Antibody mutations against the flagellar protein FliT

The target is FliT from Rhodovibrio: MTASSTDSAIDTRLDDLLAEARGIENALAAGHEQDATELETGIQNICTDIAALPRESARTYLPRLQDLTDALDRISGTMRGRLDGLSAELKQHGARKTAVRAYGKAGSTSSTPTGRR

The starting antibody Fv (chains numbered sequentially, heavy residues prefixed H:, light residues L:, target residues unprefixed): VH: EVQLQESGPSLVKPSQTLSLTCSVTGDSITRVYWSWIRKFPGNKLEYMGYIKQSGSTYYHPSLKSRISITRDTSKNQYYLQLNSVTTEDTATYYCARSALDYWGQGTSVTVSS VL: DIVLTQSPATLSVTPGDSVSLSCRASQSVVDGLHWYQQKSHESPRLLIKYASTLASGIPSRFSGSGSGTDFTLSINSVETEDFGMYFCQQRLGGPITFGGGTKLEIK

Predicted starting complex, target first:
């Protein structure tokens, strides 16, 4: 397999990451706790791999990279909003702020590319 | 070229565990996610789950109590284990790359006493 | 779960006809809708990804359209090798699901 096989693998990886991001978004909307660390790592890795492609090939992935970035931004925004809400509740009731850190790590932001099918 | 092939028993008794192997050539099972799907009599497809590059898994909620997907990266194989089977688990089982762009041939499994 | 409803369940046509197959999602999947063909005694084959992108090696007589909840697979001038089952699939969120299928058969 030549360039087609390499492109197919990257397409699949992008699809996997986007599906995972959407799954995290849905779980957060349903009130479940989520950890986005593996997603963020996967996005960083595929950005590196896409950047190593010839420019014309890399350009074909940009729309899906934007989709991933948008999804990650939504995830980060949701987690930050829940953290801010919890912090406000704890201050109102005099509770310690240490509980507020439980979701902060999942709110990491990064500019990362999107996938194929 | 990516190729996948299922192997395992064609007949399993109720209450036993169904165990299938997917052998992959032409791609590494550590680069993308890898899936199991089944097709029931009557042409209904059900997505069963996948295993990620990290080894973490996703399972369809209806199967979560009975299903296990594992892998052996040194053999470039991944596995399906479905516990406590009933006749309703009779189906053709497929392994596939996660984008469902490459599928195995499928293996027919009958659950019958 | 996102339910994908395909219609019609069966479509009988003569080779050379042009046809459209419908897939309707119970919630928006944006463009995250994919189409597969499965002929008798074969494994499913990917036709269309992300609603409208033709998969590698698929003839240009196949096309896809739609977004949100309503999607269409079109086959321009059906050929004899096109008869079989057609499924839509989504991965947007929650459980990954397939539609119930449309059987394309010779009239």
């Amino acid at each position: 397999m030549t360039a087609s096989s390499t492109d197919s693998a990257i397409d699949t990886r992008l699809d996997d990451l986007l599906a995972e991001a959407r799954g995290i978004e849905n779980a957060l909307a349903a009130g479940h706790e989520q950890d986005a660390t593996e997603l963020e790592t996967g996005i960083q890795n595929i950005c590196t791999d896409i950047a190593a492609l010839p420019r014309e090939s890399a350009r074909t992935y940009l729309p899906r990279l934007q989709d991933l970035t948008d999804a990650l931004d939504r995830i980060s925004g949701t987690m930050r909003g829940r953290l801010d809400g919890l912090s406000a509740e704890l201050k109102q009731h005099g509770a310690r702020k240490t509980a507020v850190r439980a979701y902060g790590k999942a709110g990491s932001t990064s500019s990362t590319p999107t996938g194929r099918r | 070229e990516v190729q996948l092939q299922e192997s395992g028993p064609s007949l399993v008794k109720p209450s036993q565990t169904l165990s299938l192997t997917c052998s992959v050539t032409g791609d590494s099972i550590t680069r993308v996610y890898w899936s199991w799907i089944r097709k029931f009599p009557g042409n209904k497809l059900e997505y069963m789950g996948y295993i990620k590059q990290s080894g973490s898994t996703y399972y369809h909620p209806s199967l979560k109590s009975r299903i296990s997907i594992t892998r052996d990266t040194s053999k470039n194989q991944y596995y399906l284990q479905l516990n406590s089977v009933t006749t309703e688990d009779t189906a053709t089982y497929y392994c596939a790359r996660s984008a469902l762009d490459y599928w195995g041939q499928g293996t027919s499994v009958t659950v019958s006493s | 779960d996102i339910v994908l409803t395909q219609s019609p369940a069966t479509l009988s046509v003569t080779p050379g006809d042009s046809v459209s197959l419908s897939c309707r999602a119970s919630q928006s999947v944006v463009d995250g809708l994919h189409w597969y063909q499965q002929k008798s005694h074969e494994s499913p084959r990917l036709l269309i990804k992300y609603a409208s992108t033709l998969a590698s090696g698929i003839p240009s007589r196949f096309s896809g359209s739609g977004s949100g909840t309503d999607f269409t697979l079109s086959i321009n001038s059906v050929e004899t090798e096109d008869f079989g089952m057609y499924f839509c699939q989504q991965r947007l969120g929650g459980p990954i699901t397939f539609g119930g299928g449309t059987k394309l058969e010779i009239k």

All structures and changes in binding below are computed predictions, and none has been checked by measurement.

Round 1. H:A99 in CDR-H3 rests against T12, and L:L92 in CDR-L3 against R22. What happens with H:A99I and L:L92Y? Prediction: The modelled interface improves, and this pair becomes the baseline. The isoleucine lies against D15, while the tyrosine reaches both R22 and N26. L:K49 gains a salt bridge to D15, although L:R91 loses its bridge to D16. The larger side chains probably cover more of the helix, but their contributions cannot be separated.

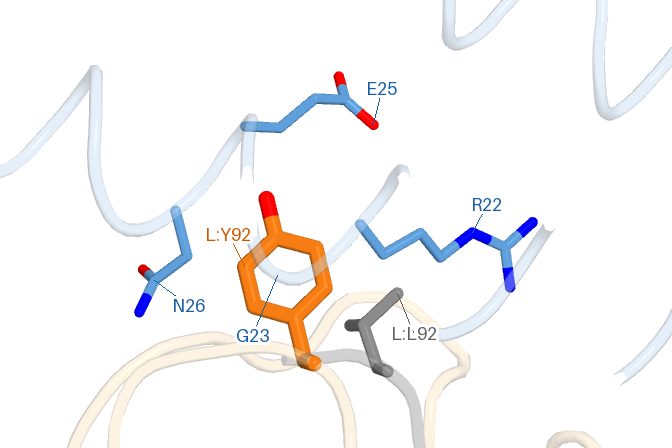
L:L92Y near R22, G23 and N26, with the old side chain in gray, the new one in orange and target residues in blue. These views use one predicted model apiece and draw its polar contacts as dashes; the discussion ignores those that don't recur across predictions.

Round 2. H:V32 in CDR-H1 contacts T12 and R13, and L:Y92 contacts R22 and N26. How do H:V32I and the reversion L:Y92L compare with the baseline? Prediction: The variant ranks far worse and has no reliable pose. Isoleucine may crowd the helix while leucine gives up the reach to N26. Neither mutation is kept.

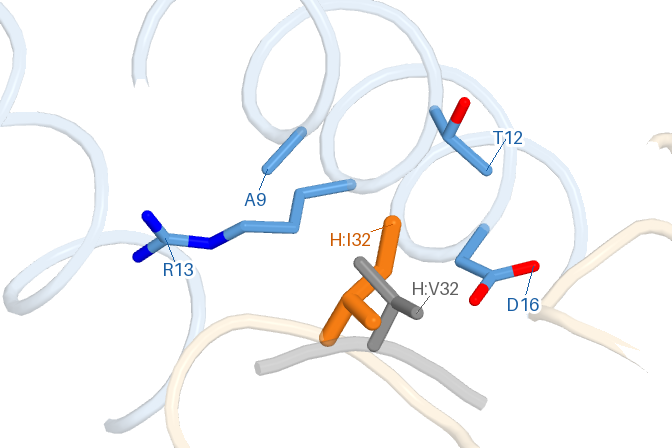
H:V32I beside T12, R13 and D16.

Round 3. H:Y33 lies against D16, hydrogen-bonds to it through the backbone, and also bonds to E20. The framework residue L:K49 pairs with D15, near the like-charged R64. What do H:Y33H and L:K49R do? Prediction: They underperform in silico and are dropped. The binding mode is uncertain, but histidine may be too short to span D16 and E20, or arginine may fit poorly near R64.

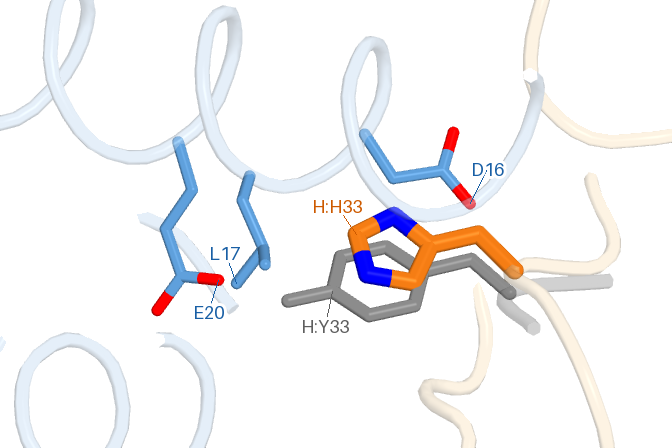
H:Y33H with D16, L17 and E20.

Round 4. L:Y50 in CDR-L2 touches D15 and L18 and hydrogen-bonds to the D15 backbone, while L:G94 only grazes N26. What follows from L:Y50K and L:G94D? Prediction: The modelled interface deteriorates sharply, leaving no dependable pose, and the baseline stands. Lysine could pair with D15, but it removes a flat ring and brings positive charge toward R22 and R64. Losing glycine might also strain CDR-L3.

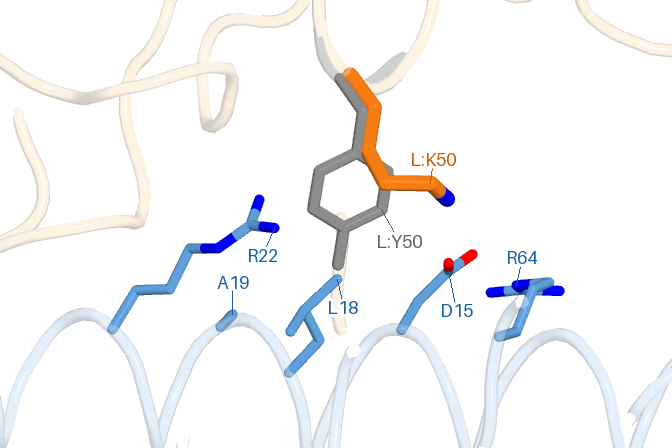
L:Y50K laid onto the earlier design's pose, near D15, L18, R22 and R64.

Round 5. H:R31 in CDR-H1 makes only slight contact with A9 and R13, and L:Y92 meets R22 and N26. How does H:R31Y fare together with L:Y92L? Prediction: This variant is predicted to bind more weakly and is set aside. Its placement is uncertain. The shared reversion in rounds 2 and 5 hints that leucine suits L:92 less well, though its partners may contribute to both losses.

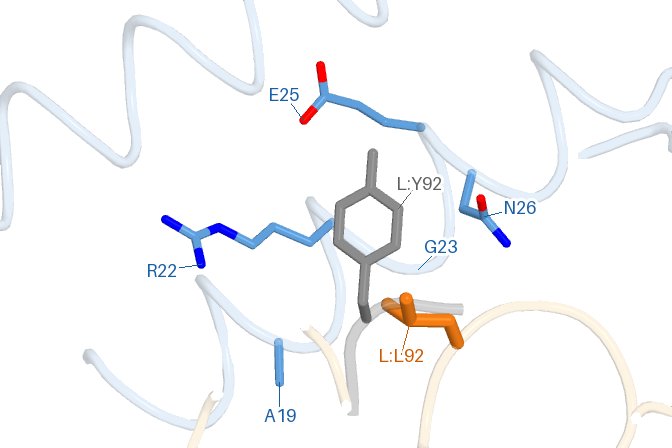
L:Y92L beside R22, G23 and N26.

Round 6. H:K52 in CDR-H2 forms salt bridges with E20 and E38, and H:I99 sits against D15. What is the effect of H:K52Y with H:I99L? Prediction: The pair ranks far worse and is discarded. No trustworthy pose emerges. Neutral tyrosine cannot offset the neighboring glutamates as lysine does, which is a plausible cause, though leucine's different branching may also matter.

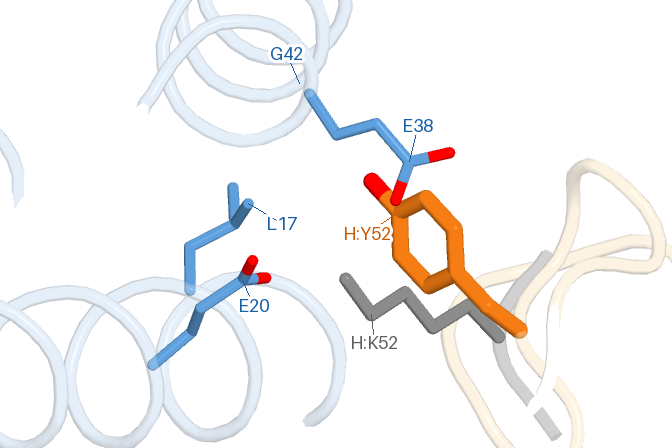
H:K52Y laid onto the earlier design's pose, near E20 and E38.

Round 7. H:S98 in CDR-H3 hydrogen-bonds to D16 and the T12 backbone. What if H:S98T accompanies H:K52Y, which replaces the lysine bridging E20 and E38? Prediction: The variant underperforms by a wide margin, without a settled pose, so the baseline holds. Large losses with different partners cast suspicion on H:K52Y, although threonine's extra methyl could also crowd the helix.

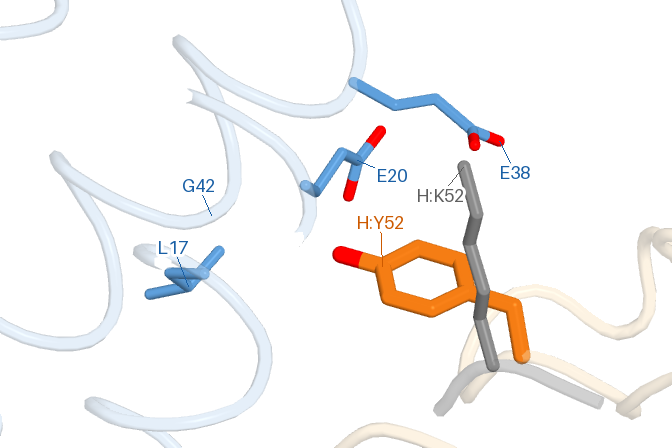
H:K52Y placed on the earlier design's pose, with L17, E20, E38 and G42.

Round 8. L:Q27 in CDR-L1 has no lasting contact with the target, whereas L:Y92 lies along R22 and N26. What do L:Q27H and L:Y92Q change? Prediction: The ranking is essentially unchanged, and the baseline is retained. The histidine makes no stable contact either. The glutamine stays against R22 and hydrogen-bonds to its backbone, which may compensate for losing N26. An aromatic ring seems dispensable here.

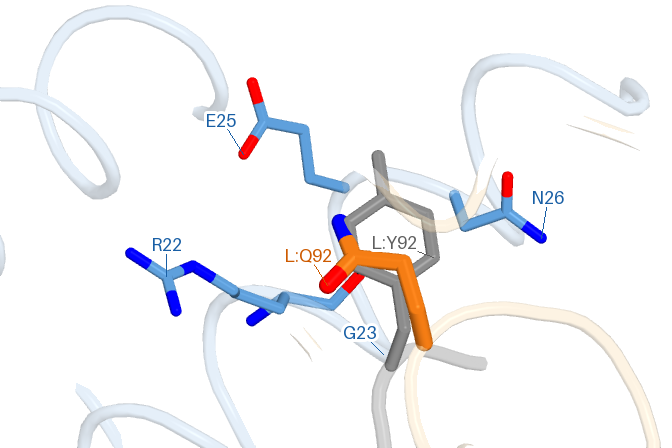
L:Y92Q next to R22, G23 and N26.

Round 9. H:V32 nestles against T12 and R13, and L:D31 in CDR-L1 forms a salt bridge with R22. How does the design respond to H:V32A and L:D31Y? Prediction: Modelled binding is much weaker, and both mutations are dropped. The pose cannot be trusted, but alanine offers less surface to the helix and tyrosine removes a favorable charge pair. Either could explain the loss.

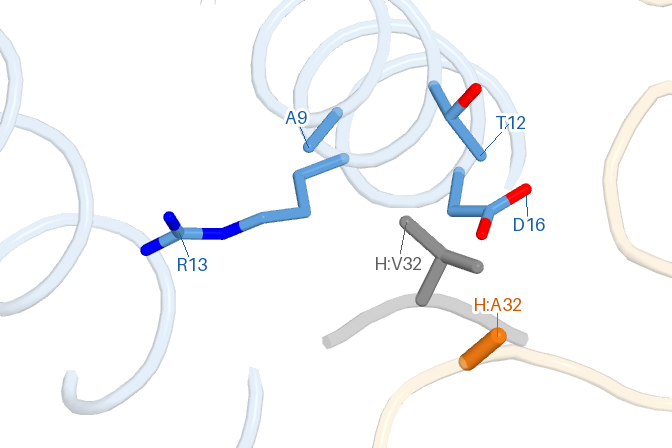
H:V32A with T12, R13 and D16.

Round 10. H:I99 contacts D15, and L:G93 in CDR-L3 just brushes N26. What comes of H:I99P and L:G93N? Prediction: The modelled interface deteriorates greatly, no clear pose is found, and the baseline remains. Proline restricts the backbone and asparagine is less flexible than glycine, so either CDR3 loop may lose its fitting shape.

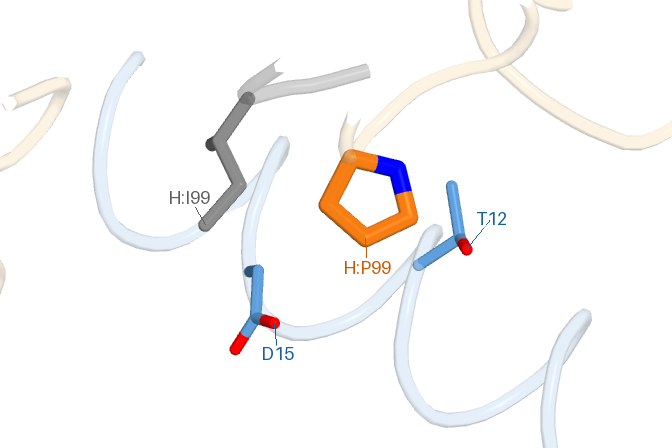
H:I99P near T12 and D15.

Round 11. With H:I99 against D15 and L:Y92 against R22 and N26, what do H:I99K and L:Y92Q bring? Prediction: The variant ranks far worse, lacks a reliable pose and is not kept. Because L:Y92Q was tolerated in round 8, lysine is the likelier cause. Despite the nearby aspartate, this site may need compact nonpolar bulk more than an opposite charge.

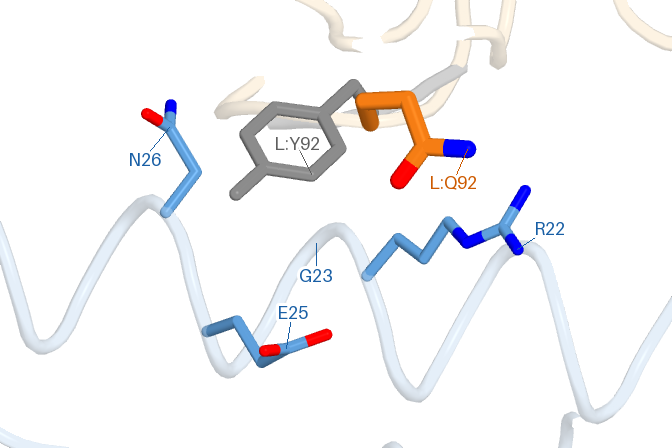
L:Y92Q laid onto the earlier design's pose, near R22 and N26.

Round 12. H:V32 touches T12 and R13, and H:Y33 hydrogen-bonds to D16 and E20. What happens when H:V32D and H:Y33D are combined? Prediction: The design is predicted to bind far more weakly and is discarded. Its pose is unresolved. The aspartates probably face repulsion from D16 and E20, and they also remove the surfaces that valine and tyrosine supplied.

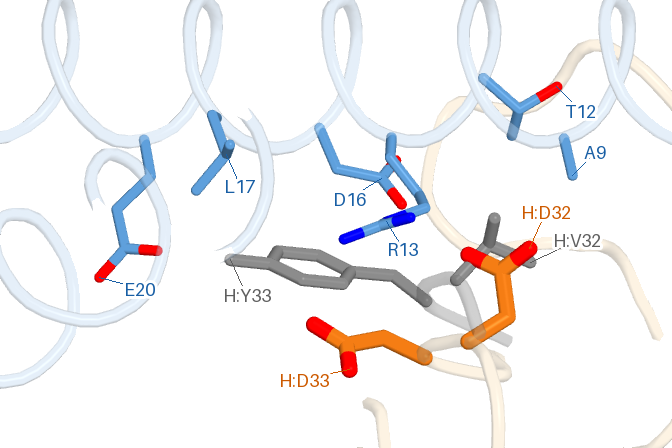
H:V32D and H:Y33D laid onto the earlier design's pose, near T12, R13, D16 and E20.

Round 13. L:G32 in CDR-L1 scarcely reaches R22, and L:R91 in CDR-L3 rests on A19. How do L:G32Y and L:R91I perform? Prediction: They outperform the baseline in silico by a large margin, and both are carried forward. The tyrosine lies against R22, and the isoleucine keeps the A19 contact. L:D31 switches its salt bridge from R22 to R64, and H:R31 gains a hydrogen bond to the S5 backbone. The ring plausibly fills empty space, while isoleucine removes a charge that no longer paired with D16.

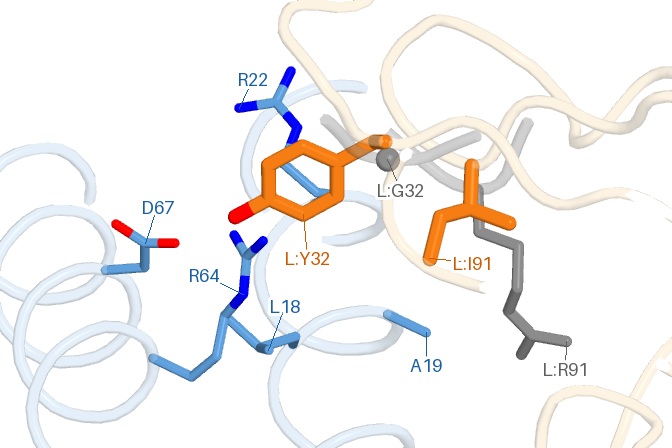
L:G32Y and L:R91I, with the old binder laid onto the new pose, near L18, A19, R22 and R64.

Round 14. H:S54 in CDR-H2 hydrogen-bonds to E38. L:Y92 now touches R22 and bonds through its backbone to R22 and N26. What do H:S54Y and L:Y92S do? Prediction: The result ranks worse, so the round 13 baseline stays. The new tyrosine loses E38 and only skims G42. The new serine keeps the backbone bonds and adds a hydrogen bond to R22, but no longer covers it. Either lost contact may account for the decline.

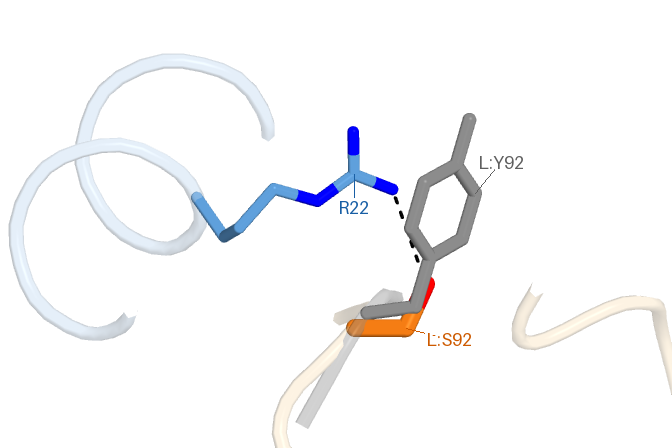
L:Y92S beside R22.

Round 15. H:S98 hydrogen-bonds to D16, while L:Y50 bonds to D15 and contacts D15, L18 and R64. What is the result of H:S98G and L:Y50H? Prediction: The modelled interface improves, and both mutations enter the baseline. Glycine only grazes T12 and D16, but H:D101 gains a hydrogen bond to T12. Histidine keeps D15 and R64, while L:Y32 leaves R22 to contact L18 and bond to R64. L:K49 loses its bridge to D15. The smaller residues may let their neighbors settle better, though the contacts alone do not clearly explain the gain.

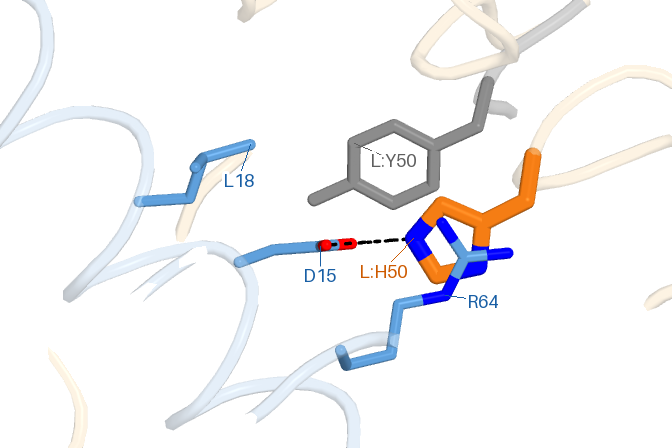
L:Y50H with D15, L18 and R64.

The round 15 design is the best overall and ranks far better than the start, with a confidently modelled interface. It carries H:S98G, H:A99I, L:G32Y, L:Y50H, L:R91I and L:L92Y.

Its sequence is: VH: EVQLQESGPSLVKPSQTLSLTCSVTGDSITRVYWSWIRKFPGNKLEYMGYIKQSGSTYYHPSLKSRISITRDTSKNQYYLQLNSVTTEDTATYYCARGILDYWGQGTSVTVSS VL: DIVLTQSPATLSVTPGDSVSLSCRASQSVVDYLHWYQQKSHESPRLLIKHASTLASGIPSRFSGSGSGTDFTLSINSVETEDFGMYFCQQIYGGPITFGGGTKLEIK

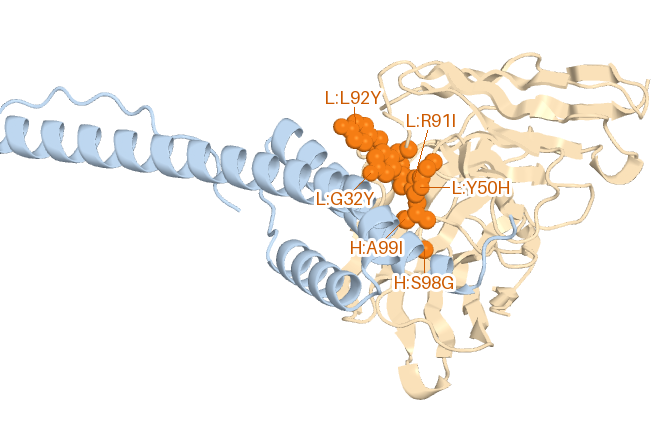
The whole final complex, with the target pale blue, the binder pale orange and side chains that differ from the start as orange spheres.

What does FliT want from a binder? Since every round changes a pair of residues, preferences at single positions are inferences. On the heavy chain, the predictions favor valine at H:32 against T12, tyrosine at H:33 across D16 and E20, and a positive charge at H:52 between E20 and E38. Small hydroxyl side chains at H:54 and H:56 also bond to E38. In CDR-H3 they favor glycine at H:98 and isoleucine at H:99, which in the final model lies against D16 and A19.

On the light chain, they favor an acid at L:31 for R64, tyrosine at L:32 against L18, R64 and D67, and nonpolar isoleucine at L:91 against D15 and L18. L:50 suits a ring that can hydrogen-bond to D15, and L:K49 pairs with D11. L:92 takes tyrosine, or apparently glutamine, along R22.

The predictions disfavor variants that put acids near D16 and E20, remove the charge at H:52 or L:31, resize H:V32, place lysine at H:99 or L:50, or replace the glycines at L:93 and L:94. Overall, they favor keeping the charge pairs at H:52 and L:31 while covering the central helix with rings and compact nonpolar side chains.